Student: The target is a toxin from Alphaproteobacteria: MKALSFSPRAEADIDGIWDYSAENWGPDQADRYTDEIRDACHALASGGKQGRVTNVRPGYRKCPTGSHVIYFRDRGDWLEIIRVLHTAQDAERHL

The starting antibody Fv has a heavy chain (HC) and a light chain (LC), each numbered sequentially: VH: QVQLVQSGAEVKKPGASVKVSCKAFGYTFWLYVIHWVRQAPGQGLEWVGWIDTFTGPTNYAQKFQGRVTMTRDTSISTAYMELSRLRSDDTAVYYCARSRNPRSPFDIWGQGTMVTVSS VL: DIQMTQSPSSVSASVGDRVTIACRASESIDDDLNWYQQRPGKAPQLLIYAADELQSGVPSRFSGSGSGTDFTLTINSLQPEDFATYYCQQSYTTSSTFGGGTKLEIK

Backbone model:
Amino acid sequence: MKALSFSPRAEADIDGIWDYSAENWGPDQADRYTDEIRDACHALASGGKQGRVTNVRPGYRKCPTGSHVIYFRDRGDWLEIIRVLHTAQDAERHL
Amino acid sequence: QVQLVQSGAEVKKPGASVKVSCKAFGYTFWLYVIHWVRQAPGQGLEWVGWIDTFTGPTNYAQKFQGRVTMTRDTSISTAYMELSRLRSDDTAVYYCARSRNPRSPFDIWGQGTMVTVSS
Amino acid sequence: DIQMTQSPSSVSASVGDRVTIACRASESIDDDLNWYQQRPGKAPQLLIYAADELQSGVPSRFSGSGSGTDFTLTINSLQPEDFATYYCQQSYTTSSTFGGGTKLEIK
Repeated sequence: MKALSFSPRAEADIDGIWDYSAENWGPDQADRYTDEIRDACHALASGGKQGRVTNVRPGYRKCPTGSHVIYFRDRGDWLEIIRVLHTAQDAERHL
Repeated sequence: QVQLVQSGAEVKKPGASVKVSCKAFGYTFWLYVIHWVRQAPGQGLEWVGWIDTFTGPTNYAQKFQGRVTMTRDTSISTAYMELSRLRSDDTAVYYCARSRNPRSPFDIWGQGTMVTVSS
Repeated sequence: DIQMTQSPSSVSASVGDRVTIACRASESIDDDLNWYQQRPGKAPQLLIYAADELQSGVPSRFSGSGSGTDFTLTINSLQPEDFATYYCQQSYTTSSTFGGGTKLEIK
């Protein structure tokens, strides 16, 4: 299992997802949904999910979870989560 | 306020073990790596190792391989460092510090925990 | 492991002086060099990262320079609170190392 890190933008994405979810469905649902995102990230680090190559940036891969897509890259020694964007967002503009 | 708060000072005999805790406040603990750094009295900083708080992998300085164990409990936002088979030259202040990834600067440090090993 | 060598090991200076502290890596670390300040009895604090980037809240009298193997911390117009020990650190590898430190003392 690789070490895994989160970019500053990914941290902000996750915080924003929690805030939006809590505001609309309450803190318990926000916790559950961000737990799903966290579990997907864990699966990427363990090899339980591999993601798909994306044409948006060289070396980036993506993995959908819920209404969002996890964008990440392999740094060799660890896996880096770059962004967690809503499926409706244009990845090219936001990466 | 973002901070790391460490457990209190310890006095140990040679051959014993010590476990120091480092509790995170004001940020999402599992988003950051925790490093441990020690400083013997009057000496410089010595990197001990890091733990990825999310997935659990560790990397220890060679000097500490086989004697140090780093763990975490994400449910209470706490990292731990355990050092076994203590000897007098393990007397030091032990700091925890966070970084965004294994190759980034340490932007927040704990207050330090004095560990004294004496017969 | 990458060895980090600081010089001088100590320096005496007066308030208002300009001080330069050197750090040398045993092999190229690009710009992955960080500087920390440690006041007596306190935990270290990040001053500079990526060789020349000032951490938020750090006064502009601090500056860093260098790349590859040779790095410099400069403190312009020393203030009383600047009398401390300064450490460089490479973060080029996942097994970090610190320099031996430079103690800056009041003259």

Tutor: All structures and outcomes here are computed rather than measured, so real binding may differ.

Student: With D to R at HC position 52, mutant and parent sequence bind about equally. True or false?

Tutor: False; predicted binding is worse. HC D52 touches target A3 and hydrogen-bonds to the backbone of target L4. The mutant cannot be placed reliably, but a long, positive side chain probably suits that backbone contact poorly.

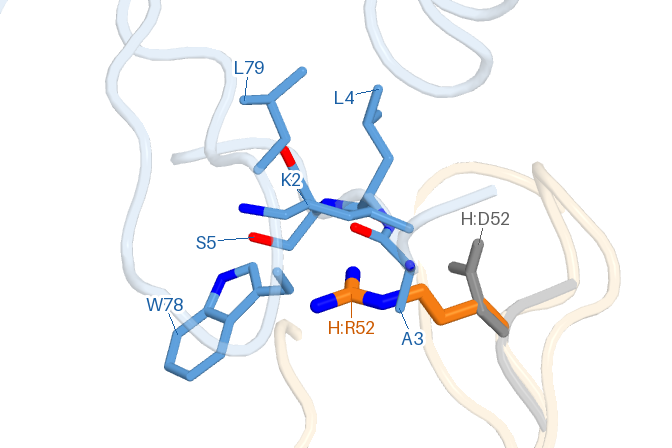
D (gray) to R (orange) at HC position 52, overlaid on the parent's pose, with target residues including A3 and L4 in blue. Only one of the repeated predictions is pictured each time, with dashes for its possible hydrogen bonds; the text follows the consensus of the predictions, so the two can differ.

Student: Does P to W at HC position 102 make binding tighter or looser?

Tutor: Looser, in the prediction. HC P102 rests against target W78, and the mutant has no dependable pose. A bulky indole may not fit where the compact proline does.

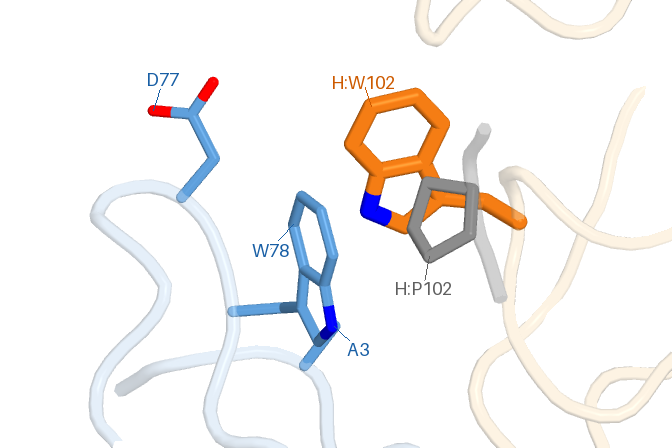
P to W at HC position 102, with target A3, D77 and W78.

Student: True or false: N to L at HC position 101 weakens binding.

Tutor: True, as modelled. HC N101 also lies against target W78. Leucine removes a polar amide, but the mutant's placement is too uncertain for contacts to explain the loss.

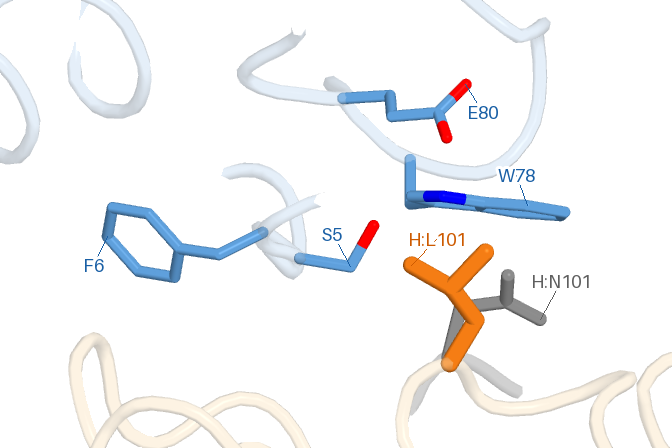
N to L at HC position 101, overlaid on the parent's pose, with target S5, F6 and W78.

Student: What is expected from T to N at LC position 94?

Tutor: Likely impaired binding. LC T94 meets target D77 and W78. No clear arrangement emerges for the mutant; perhaps threonine's methyl group suits the tryptophan ring better than an amide does.

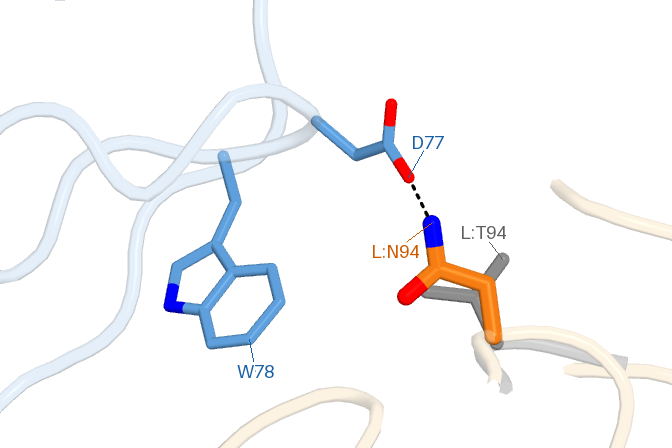
T to N at LC position 94, with target D77 and W78.

Student: T to R at HC position 28 leaves binding about equal. True or false?

Tutor: False; predicted binding improves. Threonine only grazes target D15, whereas arginine forms a salt bridge with it and lies against target I14 and W18. Both reach and charge plausibly help. This mutant becomes the parent sequence.

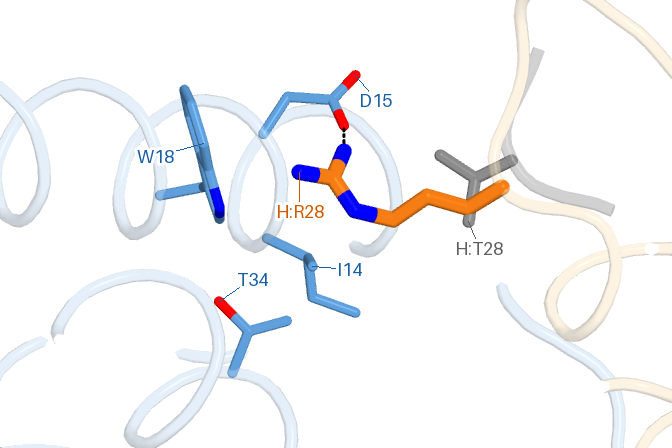
T to R at HC position 28, with target I14, D15 and W18.

Student: Is binding tighter or looser with T to Y at HC position 55?

Tutor: Far looser, by prediction. HC T55 touches target M1 and hydrogen-bonds to the backbone of target K2. The mutant has no trustworthy pose, possibly because the large ring crowds this close approach.

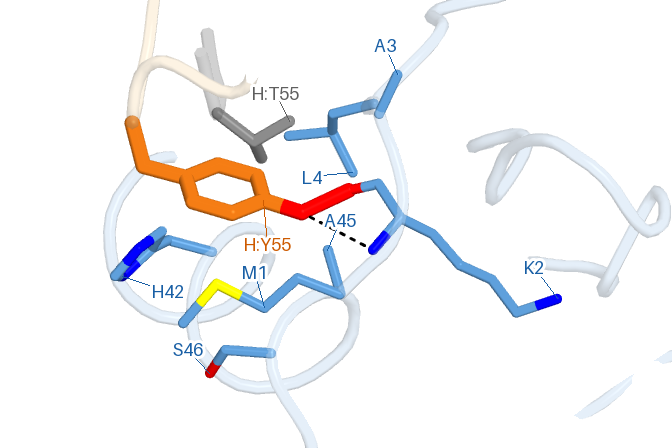
T to Y at HC position 55, with target M1, K2, H42 and A45.

Student: True or false: D to M at HC position 52 makes a weaker binder.

Tutor: True, it is computed to be weaker. Methionine touches target A3 and L4 but loses the backbone hydrogen bond. HC W50 also leaves target A3, and HC T55 loses its bond to target K2, suggesting that aspartate helps seat the whole loop.

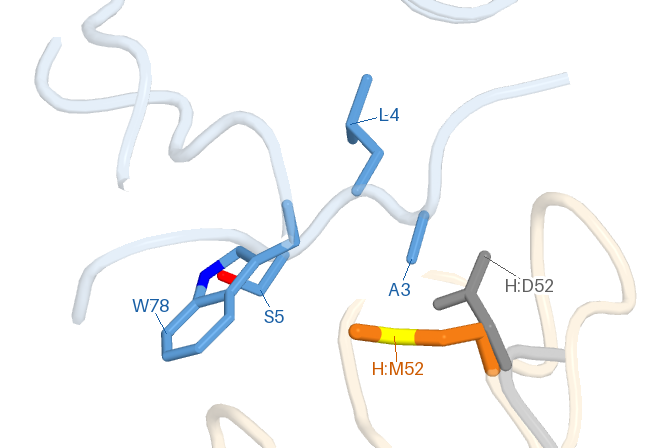
D to M at HC position 52, with target A3, L4 and S5.

Student: What is the expected outcome of F to L at HC position 54?

Tutor: Likely much improved binding. Leucine keeps phenylalanine's contacts with target L4, F6, R38 and H42, giving up C41. Meanwhile HC T55 reaches target L4, and HC P57 reaches target M1, so the smaller side chain may let the loop settle better. The replacement is carried forward.

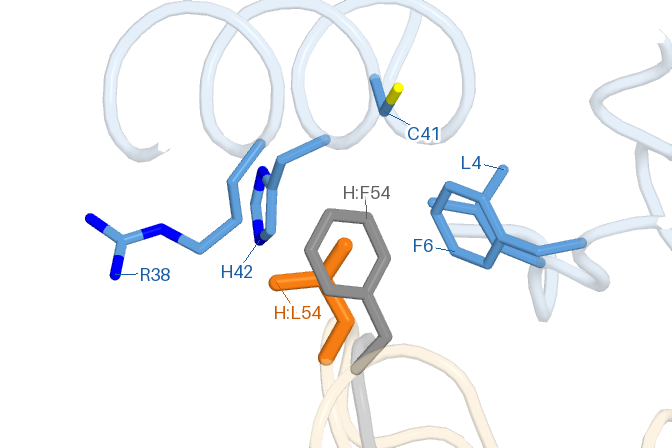
F to L at HC position 54, with target L4, F6, R38, C41 and H42.

Student: Reverting R to T at HC position 28 matches the parent sequence. True or false?

Tutor: False; modelled binding is worse. The salt bridge to target D15 disappears, along with the packing against I14 and W18, which supports their value. Arginine stays.

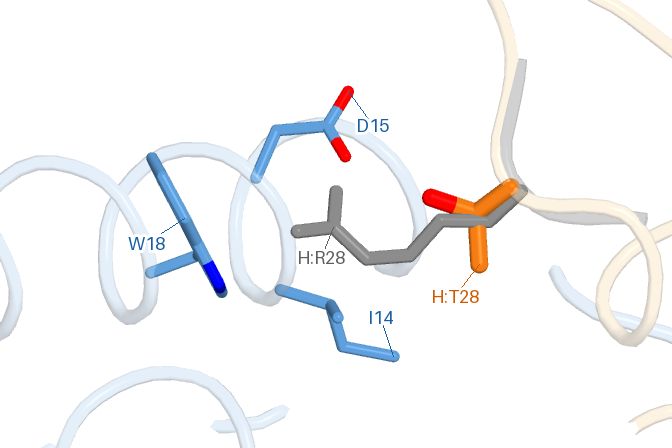
R to T at HC position 28, with target I14, D15 and W18.

Student: Does W to F at HC position 30 tighten or loosen binding?

Tutor: Neither; the prediction is about the same. Phenylalanine retains target F6 and R38 but misses I14, and HC P57 loses target M1. A smaller aromatic ring seems sufficient, though the parent sequence keeps tryptophan.

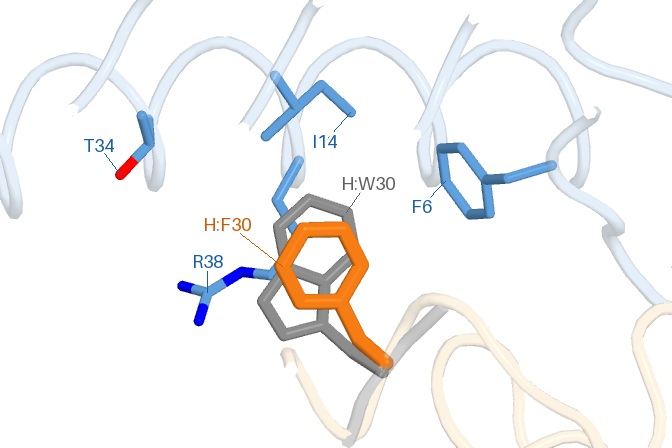
W to F at HC position 30, with target F6, I14 and R38.

Student: True or false: V to F at HC position 33 weakens binding.

Tutor: False, it is predicted to strengthen it. Valine makes no consistent contact, while phenylalanine reaches target A3, L4 and S5, probably filling unused space. HC T55 gains target A45, although it and HC L54 both lose target L4. This mutant is the new parent sequence.

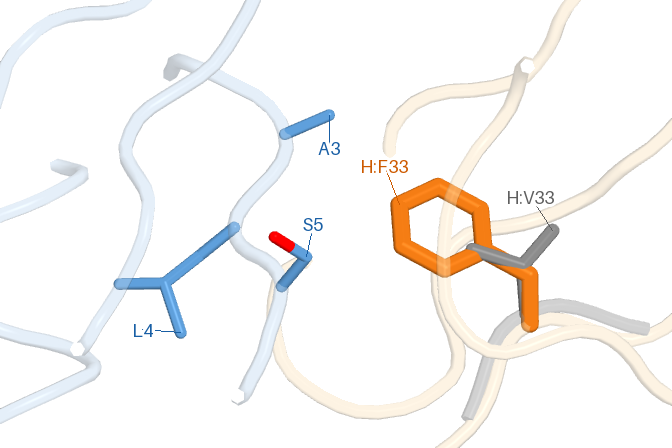
V to F at HC position 33, with target A3, L4 and S5.

Student: What should I expect from D to E at HC position 52?

Tutor: Likely comparable binding, so aspartate stays. Glutamate preserves the contact with target A3 and the backbone bond to L4, and adds packing against L4, while HC T55 loses target A45. Given the arginine and methionine results, the carboxylate appears to matter more than exact length.

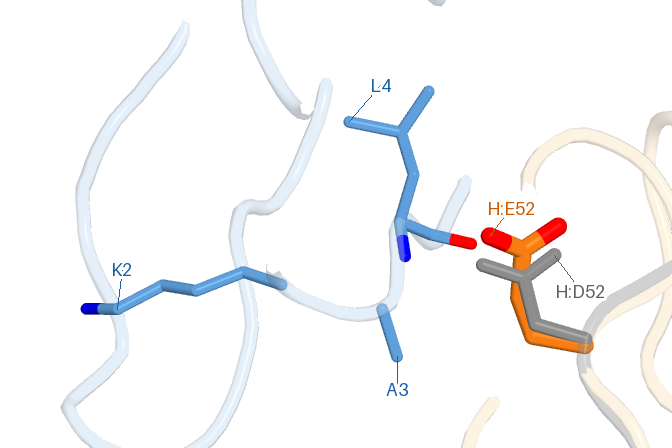
D to E at HC position 52, with target K2, A3 and L4.

Student: With R to L at HC position 100, binding stays about equal. True or false?

Tutor: True, as computed. Leucine still touches target P8 but gives up the salt bridge to target E11, while LC T94 picks up target W78. That bridge may contribute little, or the added packing may offset its loss. The replacement is not kept.

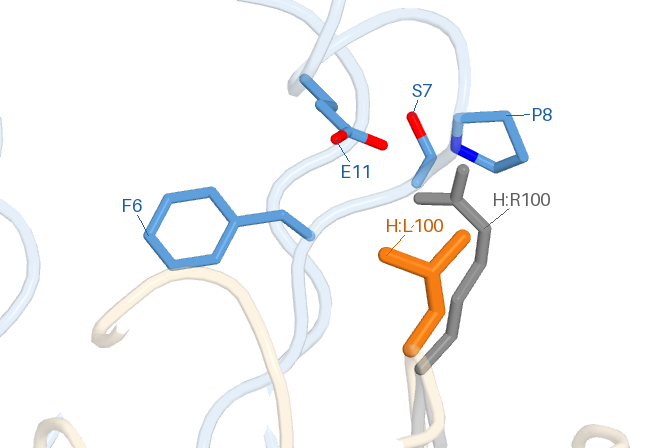
R to L at HC position 100, with target P8 and E11.

Student: Does the mutant with L to M at HC position 31 bind more tightly or more loosely?

Tutor: Neither; it is expected to bind about as well. Methionine keeps target F6 and E11 and adds I14, and HC R100 gains a hydrogen bond to the backbone of target F6. The extra contacts bring no evident benefit, and leucine remains.

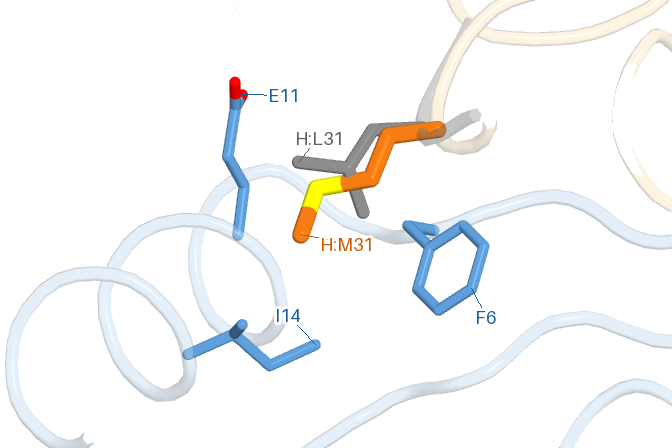
L to M at HC position 31, with target F6, E11 and I14.

Student: True or false: with HC F33 now present, W to F at HC position 30 weakens binding.

Tutor: False; predicted binding barely shifts. Again the ring holds target F6 and R38 and loses I14, so that contact looks dispensable. The parent sequence is unchanged.

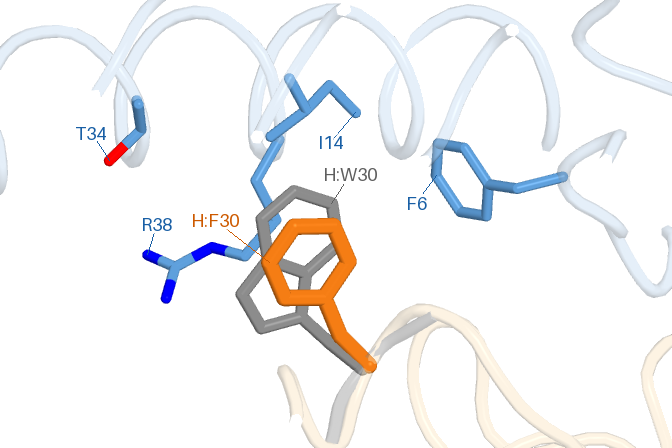
W to F at HC position 30, with target F6, I14, T34 and R38.

Student: What is expected from T to S at HC position 55?

Tutor: Likely similar binding, and threonine is retained. Serine keeps target M1 and the backbone bond to K2 but loses H42 and A45, while HC R103 gains a salt bridge with target D77. Set beside tyrosine, this suggests that the position needs a small side chain, perhaps with a hydroxyl.

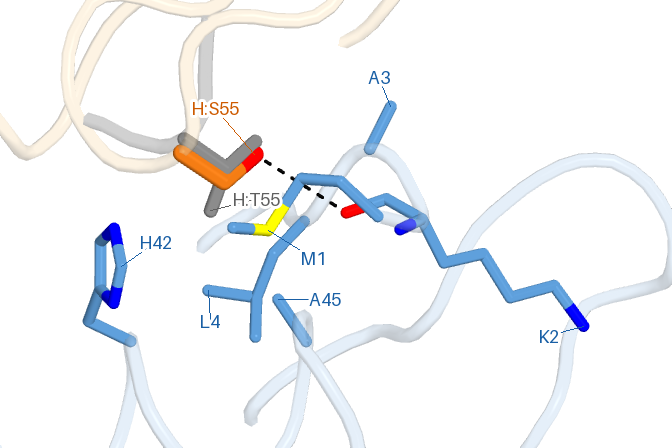
T to S at HC position 55, with target M1, K2, H42 and A45.

Student: Which design comes out best overall?

Tutor: The one combining T to R at HC position 28, V to F at HC position 33 and F to L at HC position 54. It is predicted to bind far better than the start, and its modelled interface is confident.

Its sequence is: VH: QVQLVQSGAEVKKPGASVKVSCKAFGYRFWLYFIHWVRQAPGQGLEWVGWIDTLTGPTNYAQKFQGRVTMTRDTSISTAYMELSRLRSDDTAVYYCARSRNPRSPFDIWGQGTMVTVSS VL: DIQMTQSPSSVSASVGDRVTIACRASESIDDDLNWYQQRPGKAPQLLIYAADELQSGVPSRFSGSGSGTDFTLTINSLQPEDFATYYCQQSYTTSSTFGGGTKLEIK

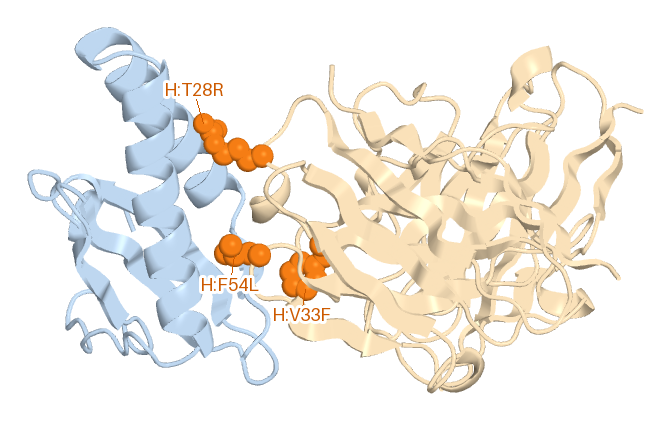
The whole final complex, with the target pale blue, the binder pale orange and side chains that differ from the start as orange spheres.

Student: What does this target want from a binder?

Tutor: The predictions favor an interface carried by the HC loops. In CDR-H1, they favor arginine at 28 to pair with target D15, an aromatic ring at 30 against target F6 and R38, leucine or methionine at 31, and phenylalanine at 33 over target A3 to S5.

In CDR-H2, they favor an acidic side chain at 52 and threonine or serine at 55, both bonding to the target's N-terminal backbone, with leucine rather than phenylalanine at 54. In CDR-H3, position 100 accepts arginine or leucine, while N101 and P102 are best left against target W78.

The replacements to avoid, on these predictions, are arginine or methionine at HC 52, leucine at HC 101, tryptophan at HC 102, asparagine at LC 94 and, above all, bulky tyrosine at HC 55.